Swapping side chains on a nanobody against a DUF4437 protein

The target, a DUF4437 domain-containing protein: MASRSQDLTPLASKESMTKTGVKITYLWGSLEEGEFRGALLKFPPGVSAALSSKANTLHAVLIKGKIAYQTQSSLKALKPGSYFGSNGLHAHQLSFNDDDESFIYVRSDGEFDIILNPKP

The starting binder, a nanobody: QVQLVESGGGLVQAGGSLRLSCAASGFTFSRKLMAWYRQAPGKEREWVAAINPSGSDTKYADSVKGRFTISRDNAKNTVYLQMNSLKPEDTAVYYCYVIANEEYWGQGTQVTVSA

Backbone model:
Amino acid sequence: MASRSQDLTPLASKESMTKTGVKITYLWGSLEEGEFRGALLKFPPGVSAALSSKANTLHAVLIKGKIAYQTQSSLKALKPGSYFGSNGLHAHQLSFNDDDESFIYVRSDGEFDIILNPKP
Amino acid sequence: QVQLVESGGGLVQAGGSLRLSCAASGFTFSRKLMAWYRQAPGKEREWVAAINPSGSDTKYADSVKGRFTISRDNAKNTVYLQMNSLKPEDTAVYYCYVIANEEYWGQGTQVTVSA
Repeated sequence: MASRSQDLTPLASKESMTKTGVKITYLWGSLEEGEFRGALLKFPPGVSAALSSKANTLHAVLIKGKIAYQTQSSLKALKPGSYFGSNGLHAHQLSFNDDDESFIYVRSDGEFDIILNPKP
Repeated sequence: QVQLVESGGGLVQAGGSLRLSCAASGFTFSRKLMAWYRQAPGKEREWVAAINPSGSDTKYADSVKGRFTISRDNAKNTVYLQMNSLKPEDTAVYYCYVIANEEYWGQGTQVTVSA
């Protein structure tokens, strides 16, 4: 099959492995500040992490798996198709199911990182 | 099989204190966000507090900030809710809550605050 018309160029970024084994694959776009990029994040079962955003705009969609997401006012169960996002500096607190790998797609115009939740 | 078992509820006069405990089993407790909810008679269940896996980040409903403290002991697989300066409005069944593979609720513990 032909590639999507414009952007199959892999970004120069390497997979970023946290202590939990989270993989980040950049799918399209640019890592220049203020430009959009899309990434697929793959989380192993049973991990907990913060998705730390410095982006003006970050949107994320849960593609596969079940996760717990801490809002300002509740702890929410997210399922495939659920989304969350932020504008400006924000840390998204997540914990992942014990059964299977989870996938999150992220679109942002700025830097984000995956920070391992500390051990007790 | 996931279990959440609350304890520590009871009758207390306004201004008093109670400490709730929730013993957890059947999942990777030290890696999960934990929360307390409550349900007063005739009202919807409402979120009270939450704590991240390490205990370094806690969040509270506005109605309990400064009075309630959530904490956890990962060696004992237990989450706590210290409730100080209790008011009659805090009267409710308090539930421990986790999202692991699914949502799980404890059976609840009754807290009654008399005027």

The site spans target strands carrying A68, Q70, L75 and A77, and loops that include K66, D98 and D99. The nanobody meets it with its three binding loops, CDR1 to CDR3, and part of its framework. Numbering is sequential along each chain, with no antibody scheme. All structures and binding outcomes here are computed, with no measurements behind them.

The first variant swaps the binder's K59→E in CDR2, where lysine rests against target Q70. The predicted effect on binding is detrimental. The model cannot place the variant reliably. Perhaps the shorter, negative glutamate cannot lie along the glutamine as lysine does.

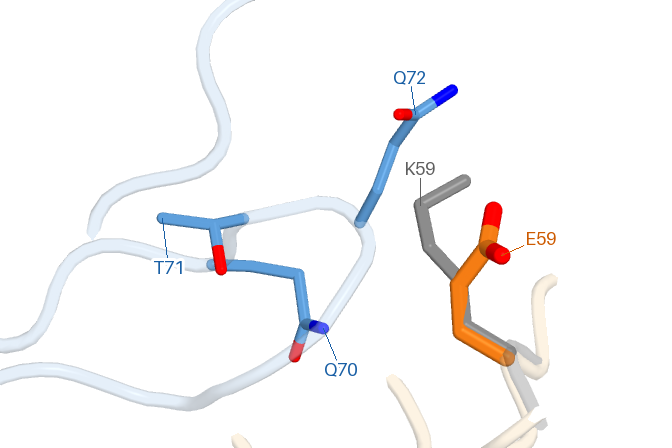
K59→E beside target Q70, T71 and Q72, with the old side chain gray, the new one orange and target residues blue. These views use one predicted model apiece and draw its polar contacts as dashes; a bond that most other predictions lack is treated as absent in the text.

Also in CDR2, P53→K replaces a proline touching target S48 and N117. Predicted binding is worse than that of the best design so far, still the starting one. The pose is uncertain, possibly because the loop needs proline's rigidity.

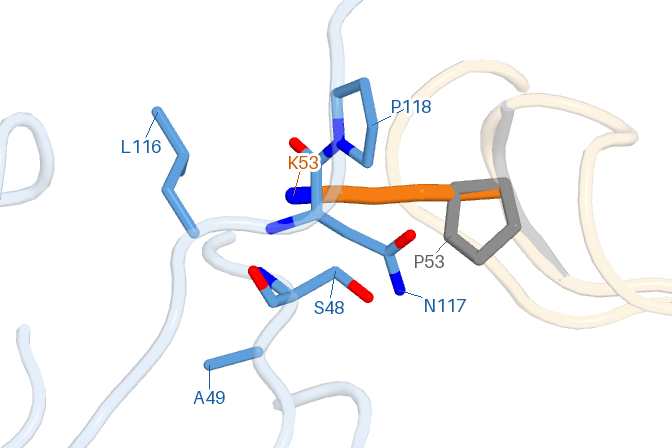
P53→K overlaid on the earlier pose, near target S48, N117 and P118.

In CDR3, N101→G removes an asparagine that hydrogen bonds to target D99 and, through its backbone, to K66. Modelled with the target, this variant seems a stronger binder, and the swap stays. Glycine only grazes target K66 and N97, but the binder's E102 gains contact with K66. The extra flexibility may help this version of the loop settle.

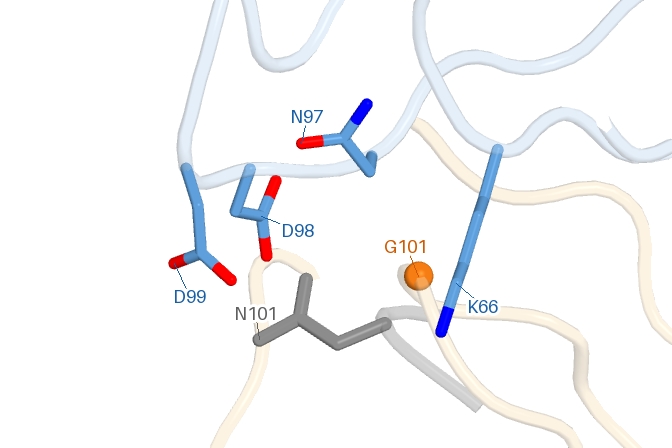
N101→G with target K66, N97, D98 and D99.

Two places along, E103→I changes a glutamate lying against target A77. The computed outcome is a large loss of binding. No dependable pose emerges, so the cause is unclear, but a hydrophobic side chain facing alanine is apparently not enough.

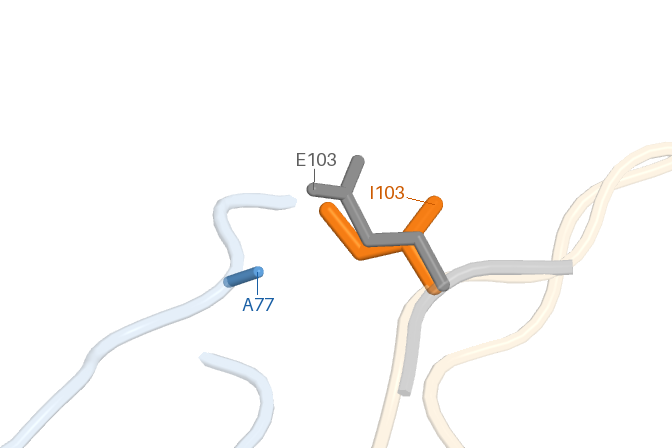
E103→I overlaid on the earlier pose, beside target A77.

In CDR1, T28→Y replaces a threonine that touches target D98 and hydrogen bonds to it through both backbone and side chain. The predicted effect is favorable, and tyrosine joins G101 in the best design so far. It keeps the backbone bond and the contact but gives up the side-chain bond. Its ring may offer more surface, though no new partner explains the gain.

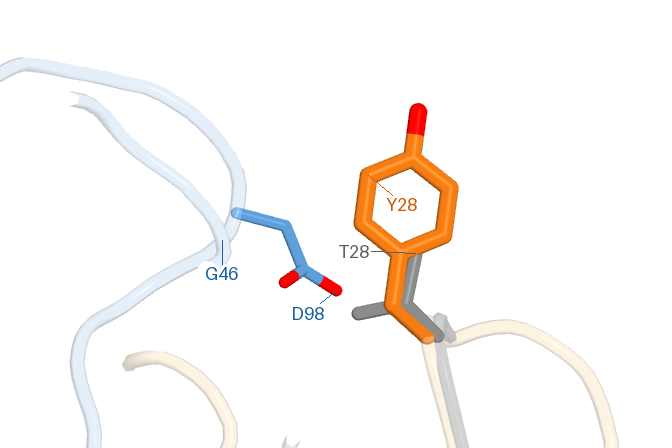
T28→Y with target G46 and D98.

Back in CDR3, I99→L alters an isoleucine nestled against target A68, L75, K76 and A77. Binding is predicted to be far worse than that of the best design so far, and the pose is unreliable. Leucine branches farther from the backbone, which may spoil the fit with the rest of the loop unchanged.

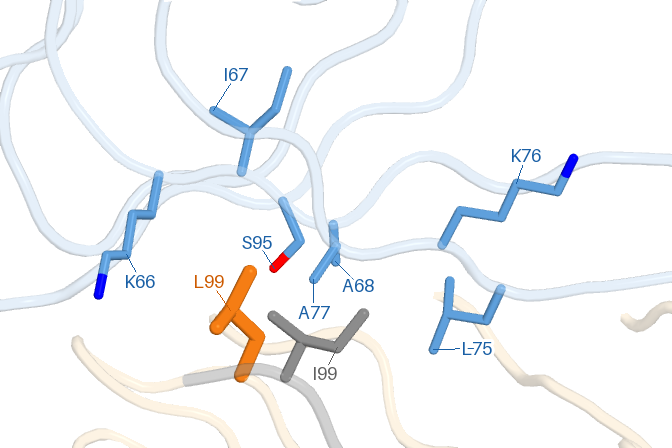
I99→L among target K66, A68, L75, K76 and A77.

E103→W puts tryptophan in place of the glutamate beside target A77. In the model, this variant seems a much weaker binder. It has no settled position on the target, perhaps because the loop as it stands cannot accommodate the ring.

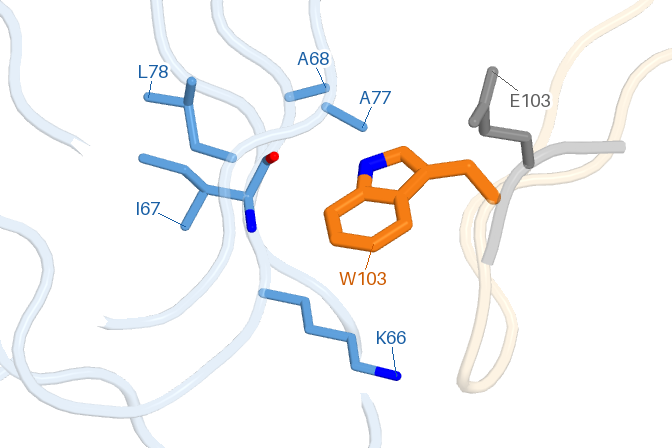
E103→W near target K66, I67, A77 and L78.

R31→Y replaces a CDR1 arginine that touches target G46 and hydrogen bonds to its backbone. The predicted outcome is a large loss of binding. Tyrosine contacts target G46, V47, K119 and P120, but the backbone bond goes, as do the bonds from the binder's S54 to target N117. The wider contact seems a poor trade for those polar links.

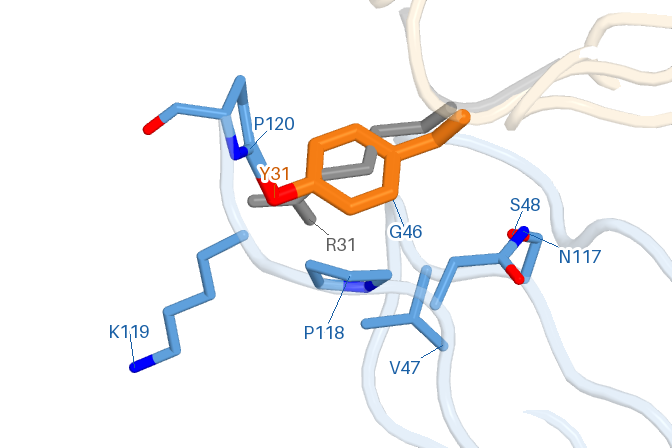
R31→Y with target G46, V47, N117, K119 and P120.

A35→S adds a hydroxyl to a CDR1 alanine that touches target L75. The computed effect is strongly detrimental, and the model finds no convincing pose. A polar group pressed against leucine probably gives up water without finding a new partner.

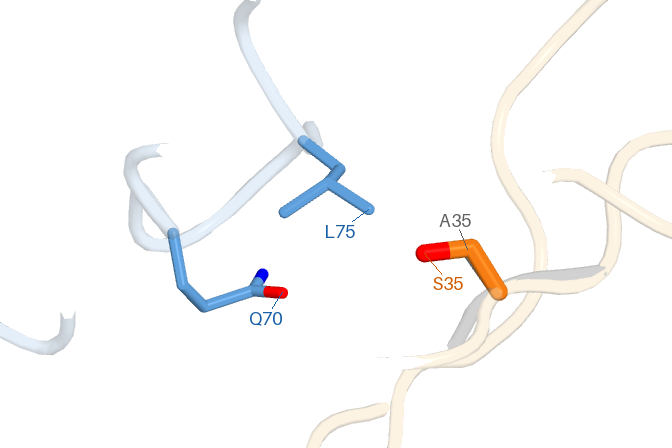
A35→S overlaid on the earlier pose, near target Q70 and L75.

The next variant combines G101→H, E102→D and E103→W. Beforehand, the glycine skims target K66 and N97, E102 forms a salt bridge with K66, and E103 touches A77. Predicted binding is worse than that of the best design so far. Histidine hydrogen bonds to target D99 and aspartate keeps the salt bridge, while tryptophan lies against K66, A77, L78 and K79 and bonds to the I67 backbone. However, the binder's Y28 loses its backbone bond to target D98, and its L33 leaves target A68 and L94. These losses may offset the gains, but no single swap can be blamed.

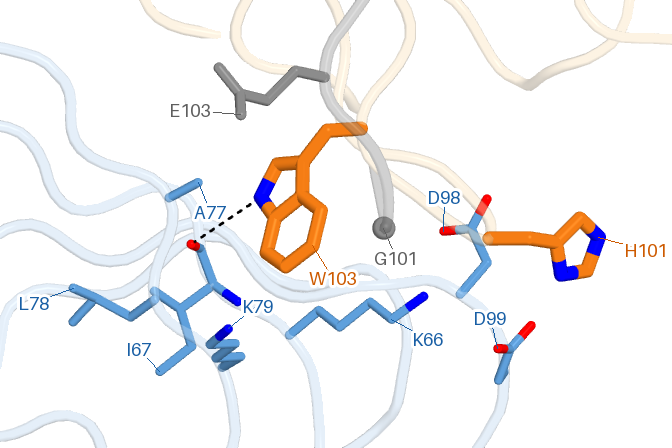
G101→H and E103→W with target K66, I67, A77, K79 and D99.

G101→H comes next by itself, replacing the glycine that lightly brushes target K66 and N97. The modelled variant seems a much weaker binder, and its placement is uncertain. Histidine may need changes in its neighbors to fit here.

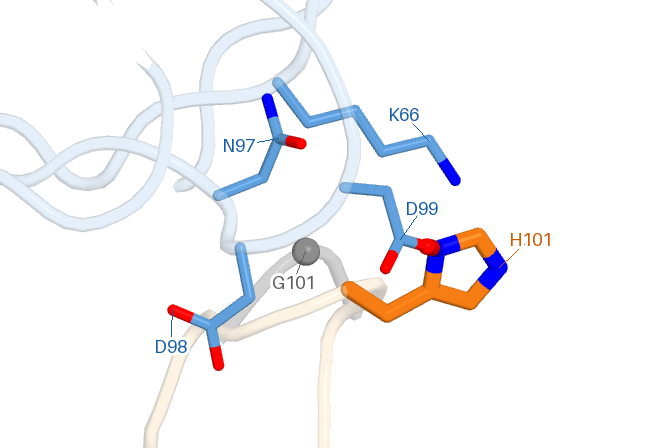
G101→H near target K66, N97, D98 and D99.

In CDR2, N52→D puts a charge on an asparagine in faint contact with target N117. The predicted outcome is a loss of binding. Aspartate makes no lasting contact, and the binder's S54 again loses its hydrogen bonds to N117. The asparagine may help hold that part of the loop in position.

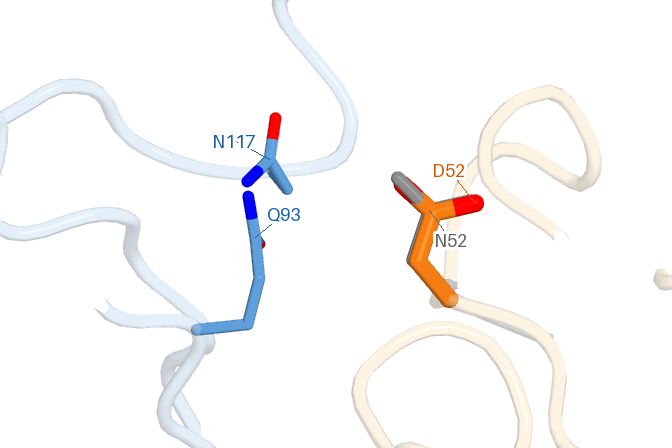
N52→D with target Q93 and N117.

Another variant joins R31→Y, I99→L and E103→W. The arginine bonds to the backbone of target G46, the isoleucine touches A68 and L75 through A77, and the glutamate meets A77. The predicted effect is strongly detrimental. Without a trustworthy pose, the contacts offer no explanation, and the swaps cannot be judged separately.

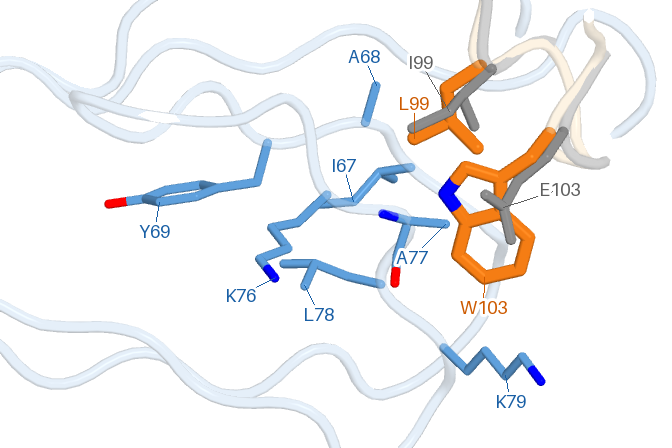
I99→L and E103→W overlaid on the earlier pose, near target A68, K76, A77 and K79.

I99→L, G101→H and E103→W together rework CDR3, where the old residues touch target A68 and L75 through A77, graze K66 and N97, and meet A77, respectively. Predicted binding is better than that of the best design so far, and all three swaps stay. Leucine now sits against target K66, I67, A68 and N97, histidine against D99, and tryptophan against K66 and A77. The binder's A100 gains a backbone-to-backbone hydrogen bond with target D98, and its Y37 and W47 gain packing against L75. This comes despite the same losses at binder Y28 and L33 as in the E102→D combination. Each swap alone sharply lowers predicted binding, so they probably work by reseating the loop together.

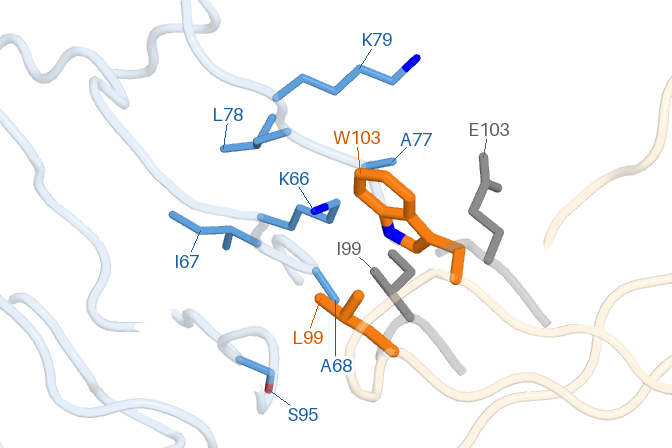
I99→L and E103→W with target K66, I67, A68 and A77.

On this new background, Y97→F removes the hydroxyl from a CDR3 tyrosine resting on target L75. As modelled, the variant seems a much weaker binder. Phenylalanine still touches L75, so the contacts do not explain the drop. The hydroxyl may support the binder's own structure.

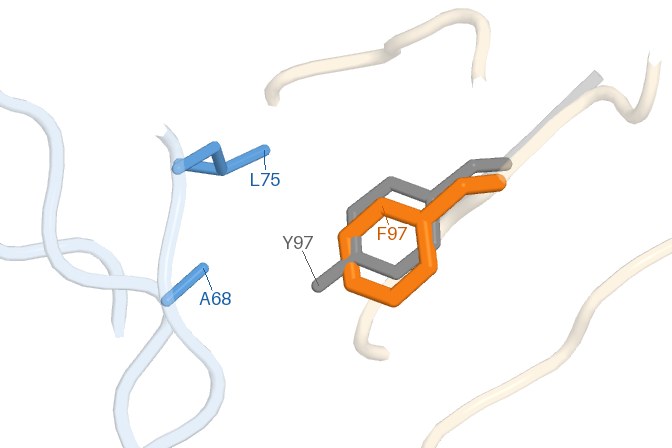
Y97→F beside target A68 and L75.

L33→H replaces a CDR1 leucine that also leans on target L75. The computed outcome is a large loss of binding, with no reliable pose. A flat, polar ring probably suits this hydrophobic spot less well than leucine.

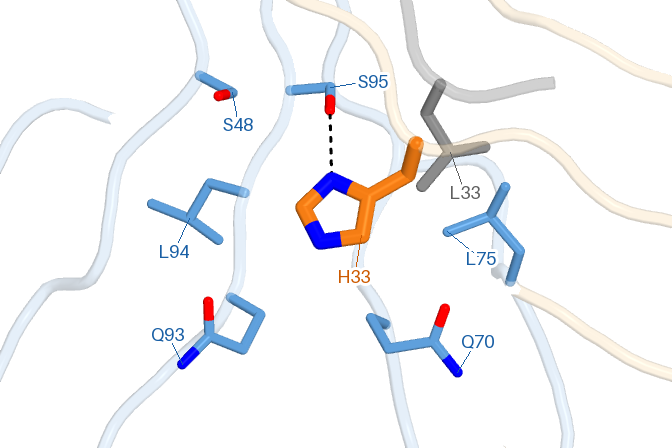
L33→H near target Q70, L75 and S95.

The best design overall carries T28→Y, I99→L, N101→H and E103→W relative to the start. It is predicted to bind far better, and its interface is modelled with confidence.

Its sequence: QVQLVESGGGLVQAGGSLRLSCAASGFYFSRKLMAWYRQAPGKEREWVAAINPSGSDTKYADSVKGRFTISRDNAKNTVYLQMNSLKPEDTAVYYCYVLAHEWYWGQGTQVTVSA

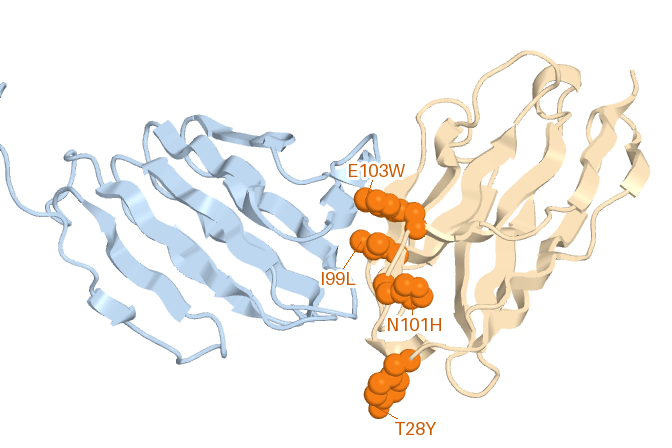
The final complex, with the target pale blue, the binder pale orange and side chains that differ from the start as orange spheres.

The predictions favor a hydrophobic cradle around target L75, formed by the binder's L33, Y37, W47 and Y97, with Y37 also hydrogen bonding to the L75 backbone. They prefer leucine to histidine at binder position 33, alanine to serine at 35, and tyrosine to phenylalanine at 97.

Around that core, the modelled interface pairs opposite charges: binder K32 with target D98, and binder E102 with target K66. K32 also bonds to the backbone of target F96, and binder A100 to that of D98. Along the target surface from K66 to A77 and D99, the predictions favor the binder's L99, H101 and W103 as a set.

At the edges, they favor the binder's Y28 over threonine, along with keeping R31, N52, P53 and the K59 that lies against target Q70. The things to avoid, on these predictions, are new negative charge at binder positions 52 and 59, added polar groups beside target L75, tyrosine at binder position 31, and introducing the CDR3 trio one swap at a time.